User: Which surface of the target, a CHY-type domain-containing protein from Debaryomycetaceae, does this nanobody cover?

Target: MTKSEFQIQKISPNISLIGQLVDNHTRCTHYHTKLDIIAIKFKCCNNYYPCFKCHQESTNHEPDRFDKNDNTTKAVLCGNCVNELTVTEYLNCGYTCTYCGGQFNPGCSLHYEIYFNN

Starting binder: QVKLEESGGGSVQTGGSLRLTCAASGRTIINFGVGWFRQAPGKEREFVSGIGVNPRYTGYADSVKGRFTISRDNAKNTVDLQMNSLKPEDTAIYYCAAVDTTTPGRRGESYFYWGQGTQVTVSS

In silico complex, binder last:
């Protein structure tokens, strides 16, 4: 059977990415289409995870999320260029990284209330 | 305020085994993800193995899969890396690292701690 892919990636001094990663572009065992190139920072621990399920598997606590109107906290990581976006920058980006032009998965909009607090 | 100290390094011949231990002090690491990294001379530090807060979640670099096994002992506050079938290419300084999954940083910071490293040398 395939072994676990749990990884800790230290992308920069302030960016730690944790989860069941399958590549260096934030794709995980749960979401790994070519458009799955974001990771989310959770307020409860300030670490990046490729998805909500990676957070559940990597921790033993309930997630605490940043406010959907937060325009100051960097909380979304682009897996293509490793630049960070604030919550509002991400929500207003039209599914396109404002730094590198990489395309984000539009289907993630169905999960915004899981990742951000209203 | 976690201090990580690696032990168990040393010299061994090809095909030999070593067991590295990462011992934490100051705080329990029960809620930390823990990883082993290594750095050979002239190369960048690379991920070797990791273990989650839930120890069923482990990961290995392709170069060590099947030869290395990571485990944690929360009662002893340690994480071990059993290294079997060692090759000269495994020669490096091995570092333990731990990431806190329970403590929010004051300004969105992630708490990430490094050990000092232990030398592993595998001779032909």
């Amino acid at each position: 059977m395939t072994k676990s892919e749990f990884q800790i990636q230290k992308i920069s001094p302030n960016i730690s990415l944790i989860g069941q990663l399958v590549d260096n572009h934030t794709r995980c065992t749960h979401y790994h289409t070519k458009l799955d190139i974001i990771a989310i920072k959770f307020k409860c621990c300030n670490n990046y995870y490729p998805c909500f399920k990676c957070h559940q598997e990597s921790t033993n606590h309930e997630p605490d999320r940043f406010d959907k109107n937060d325009n100051t906290t960097k909380a979304v990581l682009c897996g293509n260029c490793v630049n960070e976006l604030t919550v509002t920058e991400y929500l207003n980006c039209g599914y396109t990284c404002t730094y590198c032009g990489g395309q984000f998965n539009p289907g993630c909009s169905l999960h915004y209330e899981i990742y951000f607090n209203n | 305020q976690v201090k990580l100290e690696e032990s168990g390094g040393g010299s061994v011949q090809t095909g030999g085994s070593l067991r590295l231990t990462c011992a934490a002090s100051g705080r329990t690491i029960i809620n930390f993800g823990v990883g082993w990294f290594r750095q050979a001379p002239g190369k960048e530090r690379e991920f070797v193995s990791g273990i989650g807060v839930n120890p069923r979640y482990t990961g290995y670099a392709d170069s060590v899969k099947g030869r290395f096994t990571i485990s944690r002992d929360n009662a002893k506050n340690t994480v071990d890396l059993q290294m079997n079938s060692l090759k000269p290419e495994d020669t490096a300084i091995y570092y333990c690292a731990a990431v806190d999954t329970t403590t929010p940083g004051r300004r969105g910071e992630s708490y990430f701690y490094w050990g000092q490293g232990t030398q592993v040398t595998v001779s032909s």

Advisor: It covers the target's strand residues Phe6, Ile8 and Ile18, the stretch from Cys44 to Asn47, and a helix and loop from Glu57 to His61. Numbering is sequential along each chain, not by an antibody scheme. All structures and effects here are predictions, and real binding may differ.

User: Does changing the binder's Gly33 to Ala and Phe112 to Ile strengthen its hold?

Advisor: No, predicted binding weakens. Gly33 in CDR1 grazes target Ile8, while Phe112 in CDR3 rests against target Ile8 and Lys10. The design has no reliable pose. Losing the broad aromatic ring may be responsible, though neither substitution is tested alone.

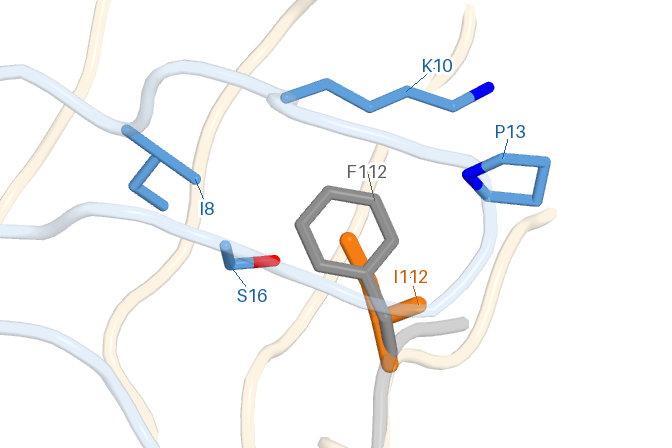
Phe112 to Ile near target Ile8 and Lys10, with the old side chain gray, the new one orange and target residues blue. These views use one predicted model apiece and draw its polar contacts as dashes; a bond that most other predictions lack is treated as absent in the text.

User: Do Thr101 to Pro and Pro104 to Asp hurt binding?

Advisor: Yes, the modelled loss is large, with no dependable pose. In the parent, the best design so far, these CDR3 residues lie against target Thr59 and Cys44 respectively, and Thr101's backbone hydrogen-bonds to target His61. Moving a rigid proline could reshape the loop.

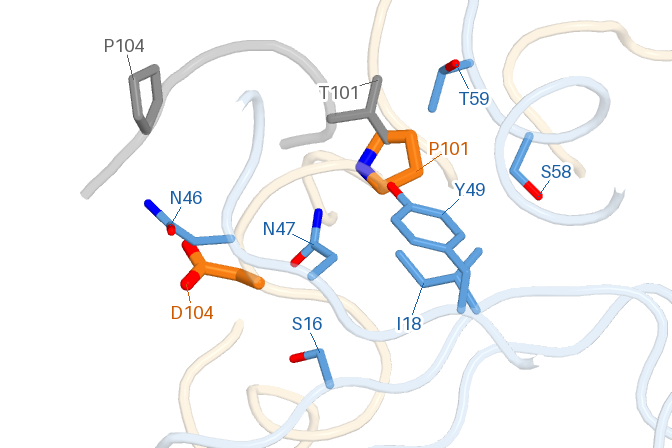
Thr101 to Pro and Pro104 to Asp, overlaid on the parent's pose, with target Asn47, Ser58 and Thr59.

User: Good or bad for binding: Arg56 to Asn with Gly108 to Leu?

Advisor: Very bad, the prediction says. Arg56 in CDR2 only brushes target Ser4, and Gly108 in CDR3 brushes target Lys41 and Asn46. Such light contacts don't explain why the pose becomes uncertain.

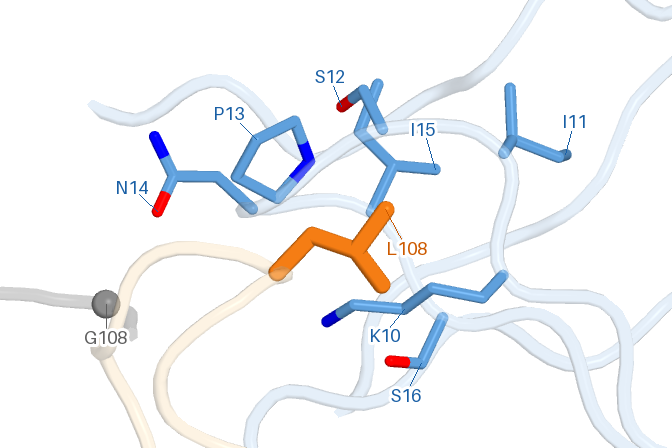
Gly108 to Leu, overlaid on the parent's pose, with target Lys10 through Ser16.

User: Do Gly35 to Pro and Thr58 to Tyr make the binder stickier?

Advisor: No, it is predicted to be far less sticky, and no clear pose emerges. Gly35 in CDR1 skims target Ile8, and Thr58's backbone in CDR2 hydrogen-bonds to target Ser4 and Phe6. Proline might distort the binder's strand, or tyrosine might disturb that pairing.

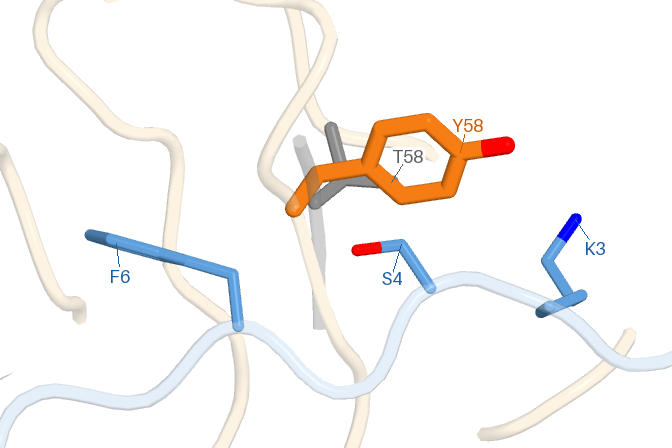
Thr58 to Tyr, overlaid on the parent's pose, with target Lys3, Ser4 and Phe6.

User: With Gly33 to Val and Thr103 to Gly, is it a stronger or weaker binder than the parent?

Advisor: Stronger in the prediction, so this becomes the parent. Where glycine hardly reached target Ile8, Val33 nestles against target Phe6, Ile8 and Ile18, plausibly filling a hydrophobic gap. The earlier alanine was smaller and came with the loss of Phe112. Position 103 in CDR3 stays marginal. Binder Tyr60 and Lys65 gain a hydrogen bond and a salt bridge, respectively, to target Glu5, while binder Ser110 loses its bond to target Asn47.

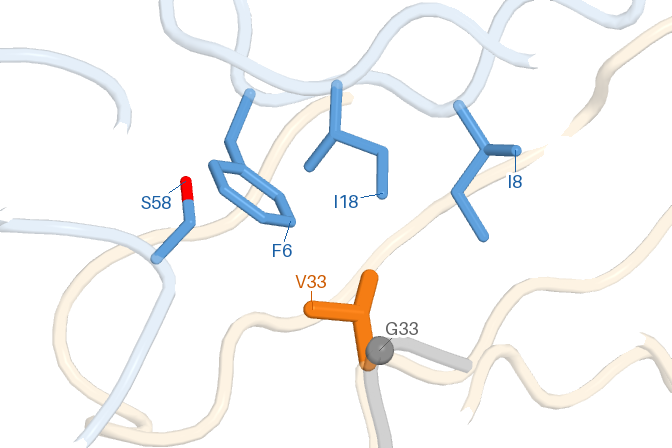
Gly33 to Val among target Phe6, Ile8, Ile18 and Ser58.

User: Do Ile30 to Ser and Gly52 to Ala strengthen the hold?

Advisor: Yes, computed binding improves, and both carry forward. Position 30 in CDR1 has no lasting contact either way. In CDR2, Gly52 only grazed target Phe6, but alanine's methyl fits against target Phe6 and Ser58, the likelier source of the gain. Binder Val53 gains a backbone bond to target Ser58 and Ser110 regains target Asn47, although Tyr57 leaves target Phe6.

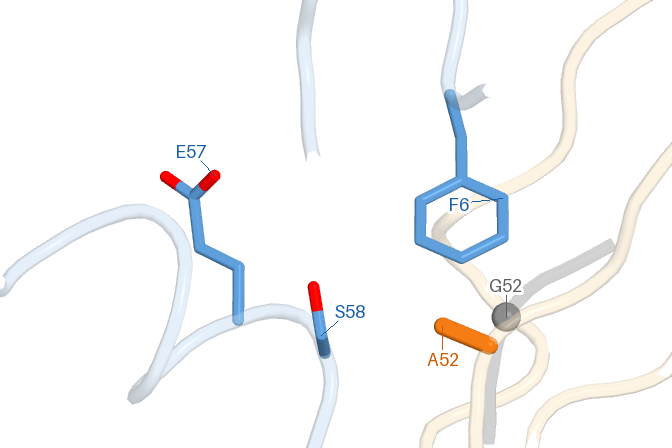
Gly52 to Ala beside target Phe6, Glu57 and Ser58.

User: Do Val53 to Asp and Gly59 to Arg hurt?

Advisor: Yes, predicted binding falls sharply, without a trustworthy pose. Val53 sits against target Ser58, Thr59 and Asn60, where a charge could be costly to bury. Gly59, also in CDR2, lies by target Glu5 and Phe6, possibly leaving no room for arginine.

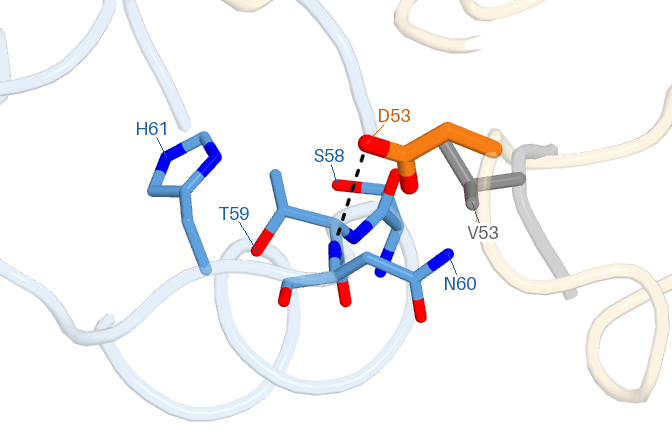
Val53 to Asp near target Ser58, Thr59 and Asn60.

User: Good or bad: Gly59 to Leu with Pro104 to Leu?

Advisor: Very bad in the model, with the pose unresolved. Pro104 has no persistent contact in this parent, but may shape CDR3. Leucine at 59 could crowd the target around Phe6.

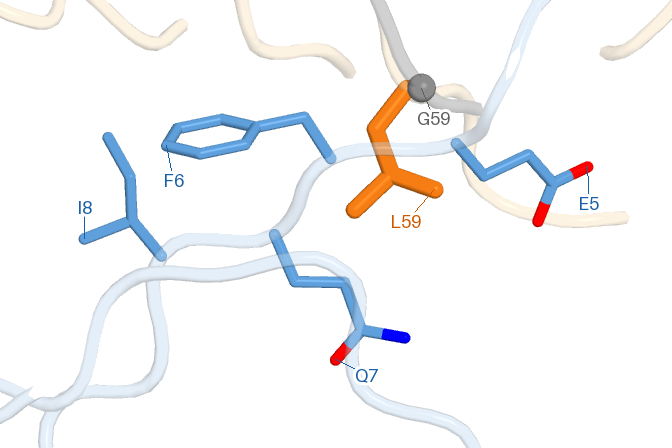
Gly59 to Leu beside target Glu5, Phe6, Gln7 and Ile8.

User: Do Arg106 to Lys and Glu109 to Arg make it stickier?

Advisor: Yes, it is expected to be stickier, and this is the new parent. Both sit in CDR3. Position 106 stays free of regular contact, while 109 goes from brushing target Asn46 to brushing Cys45 too. The contacts explain little; the more positive charge may matter.

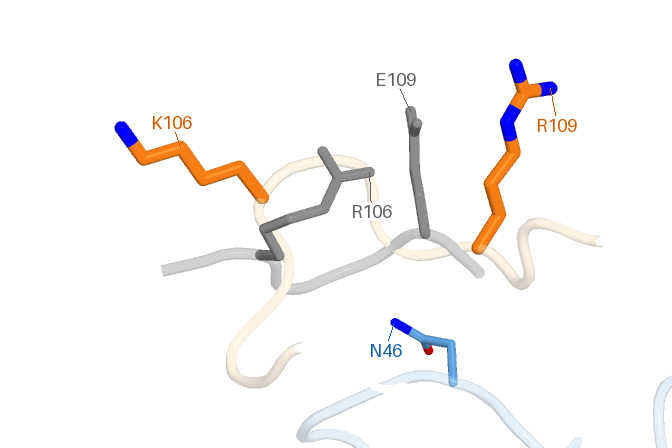
Glu109 to Arg and Arg106 to Lys, with target Asn46.

User: Stronger or weaker with Thr102 to Lys and Ser110 to Asn?

Advisor: Weaker, as computed. In CDR3, position 102 moves from skimming target Cys44 and Cys45 to leaning on target His61. Asn110 trades serine's hydrogen bonds to target Ser16 and Asn47 for one to target Cys45's backbone, and binder Gly105 loses its backbone bond to target Cys44. The shorter serine may fit this polar site better.

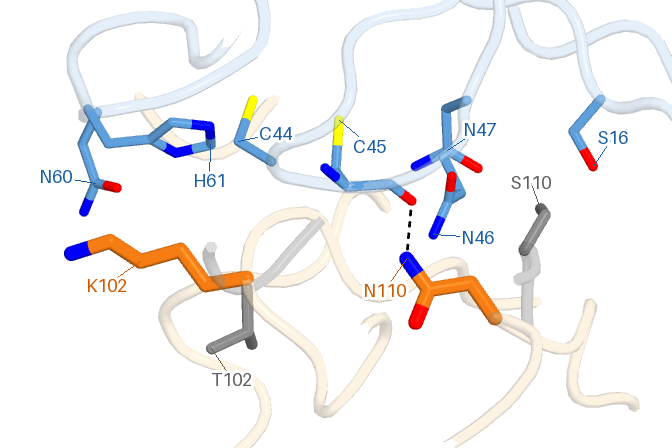
Ser110 to Asn and Thr102 to Lys, with target Ser16, Cys45, Asn47 and His61.

User: Do Tyr57 to Asp and Gly59 to Ser strengthen binding?

Advisor: No, modelled binding is much weaker, with no convincing pose. Tyr57 in CDR2 rests on target Glu57, which would probably repel aspartate. Even small serine may crowd target Glu5 and Phe6, though every Gly59 replacement so far has a companion substitution.

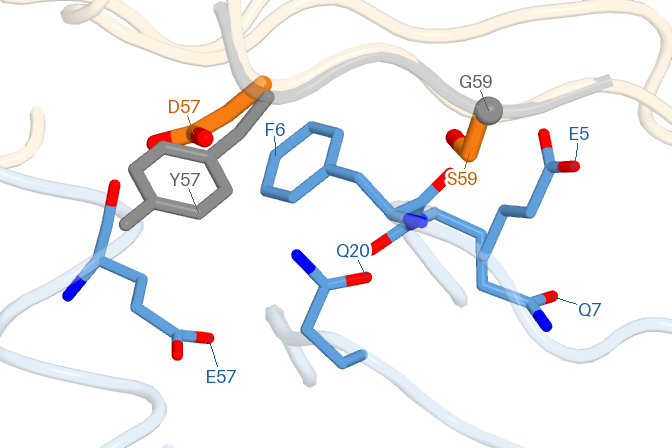
Tyr57 to Asp and Gly59 to Ser, overlaid on the parent's pose, with target Glu5, Phe6 and Glu57.

User: Do Gly108 to Glu and Arg109 to Lys hurt?

Advisor: No, predicted binding is essentially unchanged, so the parent stays. Glu108 gains a backbone hydrogen bond to target Asn46, and Lys109 keeps arginine's charge and faint contacts. Binder Lys106 and Arg107 engage target Lys43, and Arg107 meets target Cys44, perhaps offsetting Gly105's lost bond there. Position 108 can apparently hold a side chain.

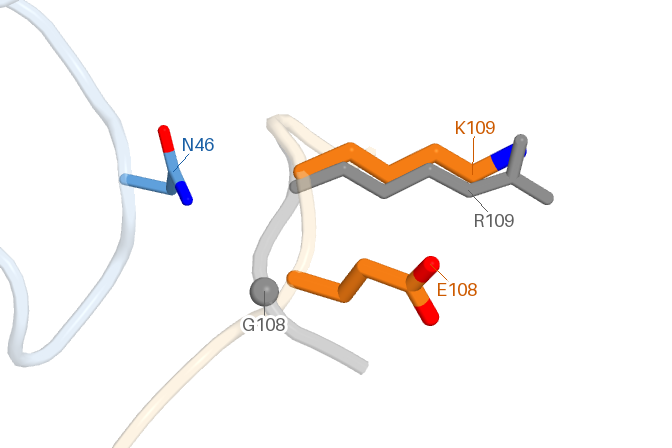
Arg109 to Lys and Gly108 to Glu, with target Asn46.

User: Good or bad: Val34 to Glu with Ile51 to Tyr?

Advisor: Bad, by prediction. Before and after, position 34 in CDR1 just grazes target Ile8, and 51 in CDR2 grazes target Phe6. Binder Phe47 gains contact with target Ile8, but Gly105's bond to target Cys44 goes. These positions typically face the nanobody's core, so charge or bulk may unsettle the loops.

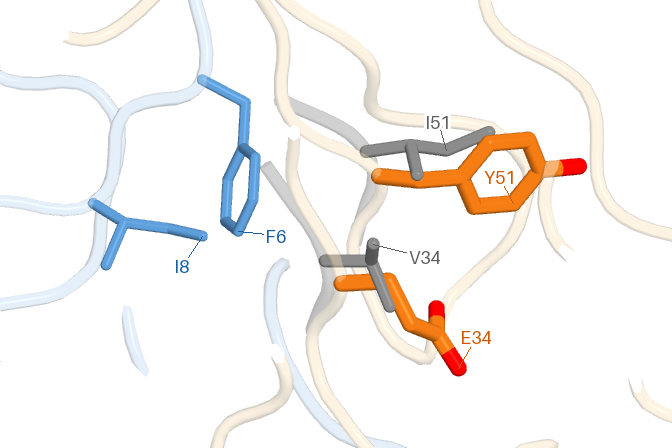
Val34 to Glu and Ile51 to Tyr, with target Phe6 and Ile8.

User: Do Asp100 to Gly and Arg109 to Leu make it stickier?

Advisor: No, less sticky in the model. Gly100 keeps the backbone bond to target Asn47, and Leu109 brushes only target Asn46. Binder Ser110 settles against target Asn46, while Gly105 again loses target Cys44. A looser CDR3 or the missing positive charge could be the cause.

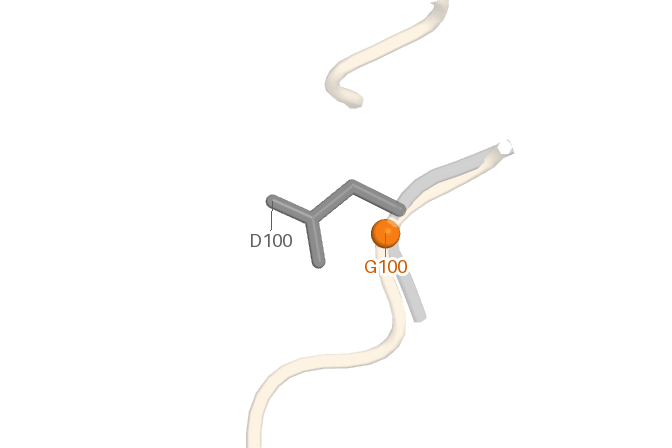
Asp100 to Gly, with no target residue near enough to draw.

User: Stronger or weaker with Asn31 to Ser and Thr58 to Gln?

Advisor: Stronger, as predicted, and both are kept. Ser31 in CDR1 preserves the hydrogen bond to target Asn60. Thr58 only skims target Glu5 and Phe6 in the parent, whereas Gln58 restores the starting design's backbone bonds to target Ser4 and Phe6, and binder Gly59 pairs with target Phe6 again. Flexible glutamine may accommodate this pairing better than bulky tyrosine.

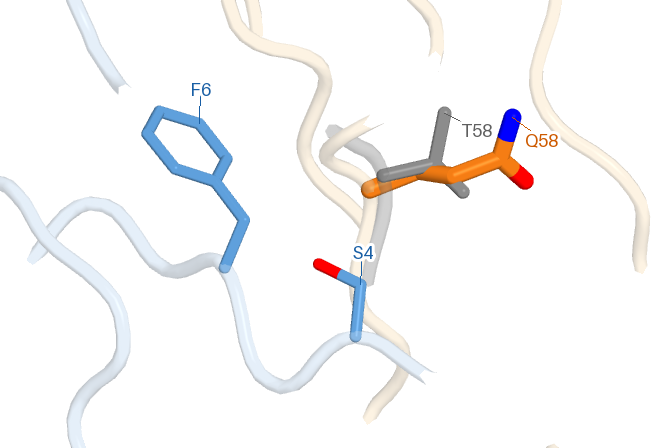
Thr58 to Gln beside target Ser4 and Phe6.

User: Do Lys106 to Arg and Arg109 to Glu strengthen the hold?

Advisor: No, computed binding drops steeply. Both restored residues merely brush target Asn46. Although binder Tyr60 gains a bond to target Glu5, bonds vanish from binder Ser31 to target Asn60, Gln58 to target Ser4, and Gly59 to target Phe6. This reversal supports the Lys106 and Arg109 pair without separating them.

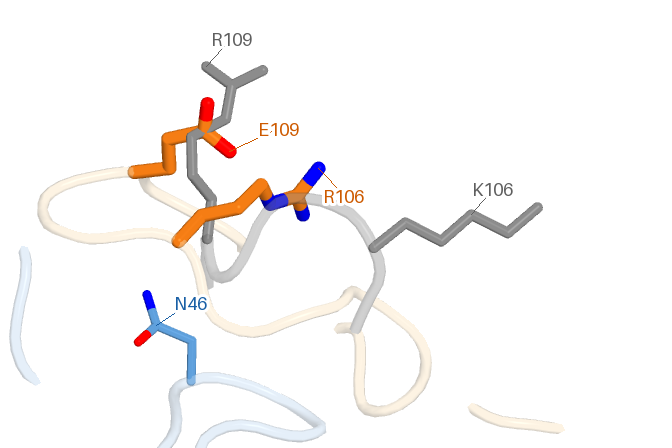
Arg109 to Glu and Lys106 to Arg, with target Asn46 and the parent overlaid on the new pose.

User: Which design is best overall?

Advisor: The one combining Ile30 to Ser, Asn31 to Ser, Gly33 to Val, Gly52 to Ala, Thr58 to Gln, Thr103 to Gly, Arg106 to Lys and Glu109 to Arg. It is predicted to bind far better than the start, with a confidently modelled interface.

Final binder: QVKLEESGGGSVQTGGSLRLTCAASGRTISSFVVGWFRQAPGKEREFVSGIAVNPRYQGYADSVKGRFTISRDNAKNTVDLQMNSLKPEDTAIYYCAAVDTTGPGKRGRSYFYWGQGTQVTVSS

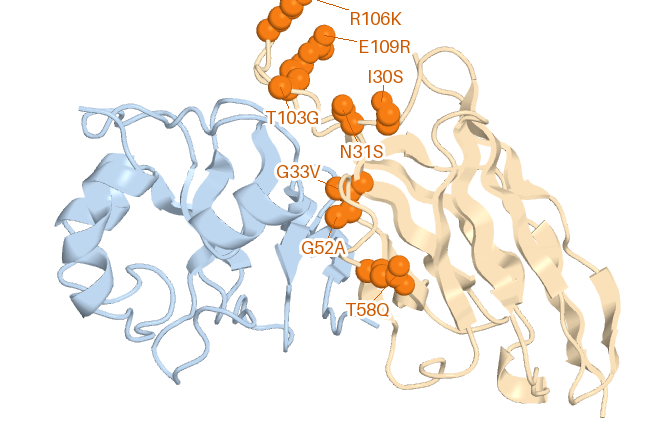
The final complex, with the target pale blue, the binder pale orange and the substituted side chains as orange spheres.

User: What does this target want from a binder?

Advisor: The predictions favor hydrophobic cover for target Phe6, Ile8 and Ile18, supplied by binder Val33, Ala52 and Val99 and the aromatic Phe37 and Phe112. Binder Gln58 and Gly59 pair their backbones with the target around Phe6, and Lys65 complements target Glu5. Binder Tyr57, Val53 and Thr101 offer uncharged surfaces along target Glu57 to His61. Small polar Ser31 and Ser110 suit target Asn60 and Asn47 respectively, and Lys106 with a positive residue at 109 is preferred.

Since the substitutions come in pairs, the cautions are inferences. The predictions disfavor acids at binder positions 34, 53 and 57, any side chain at 59, tyrosine at 51 or 58, proline at 35 or 101, and replacing Pro104 or Phe112.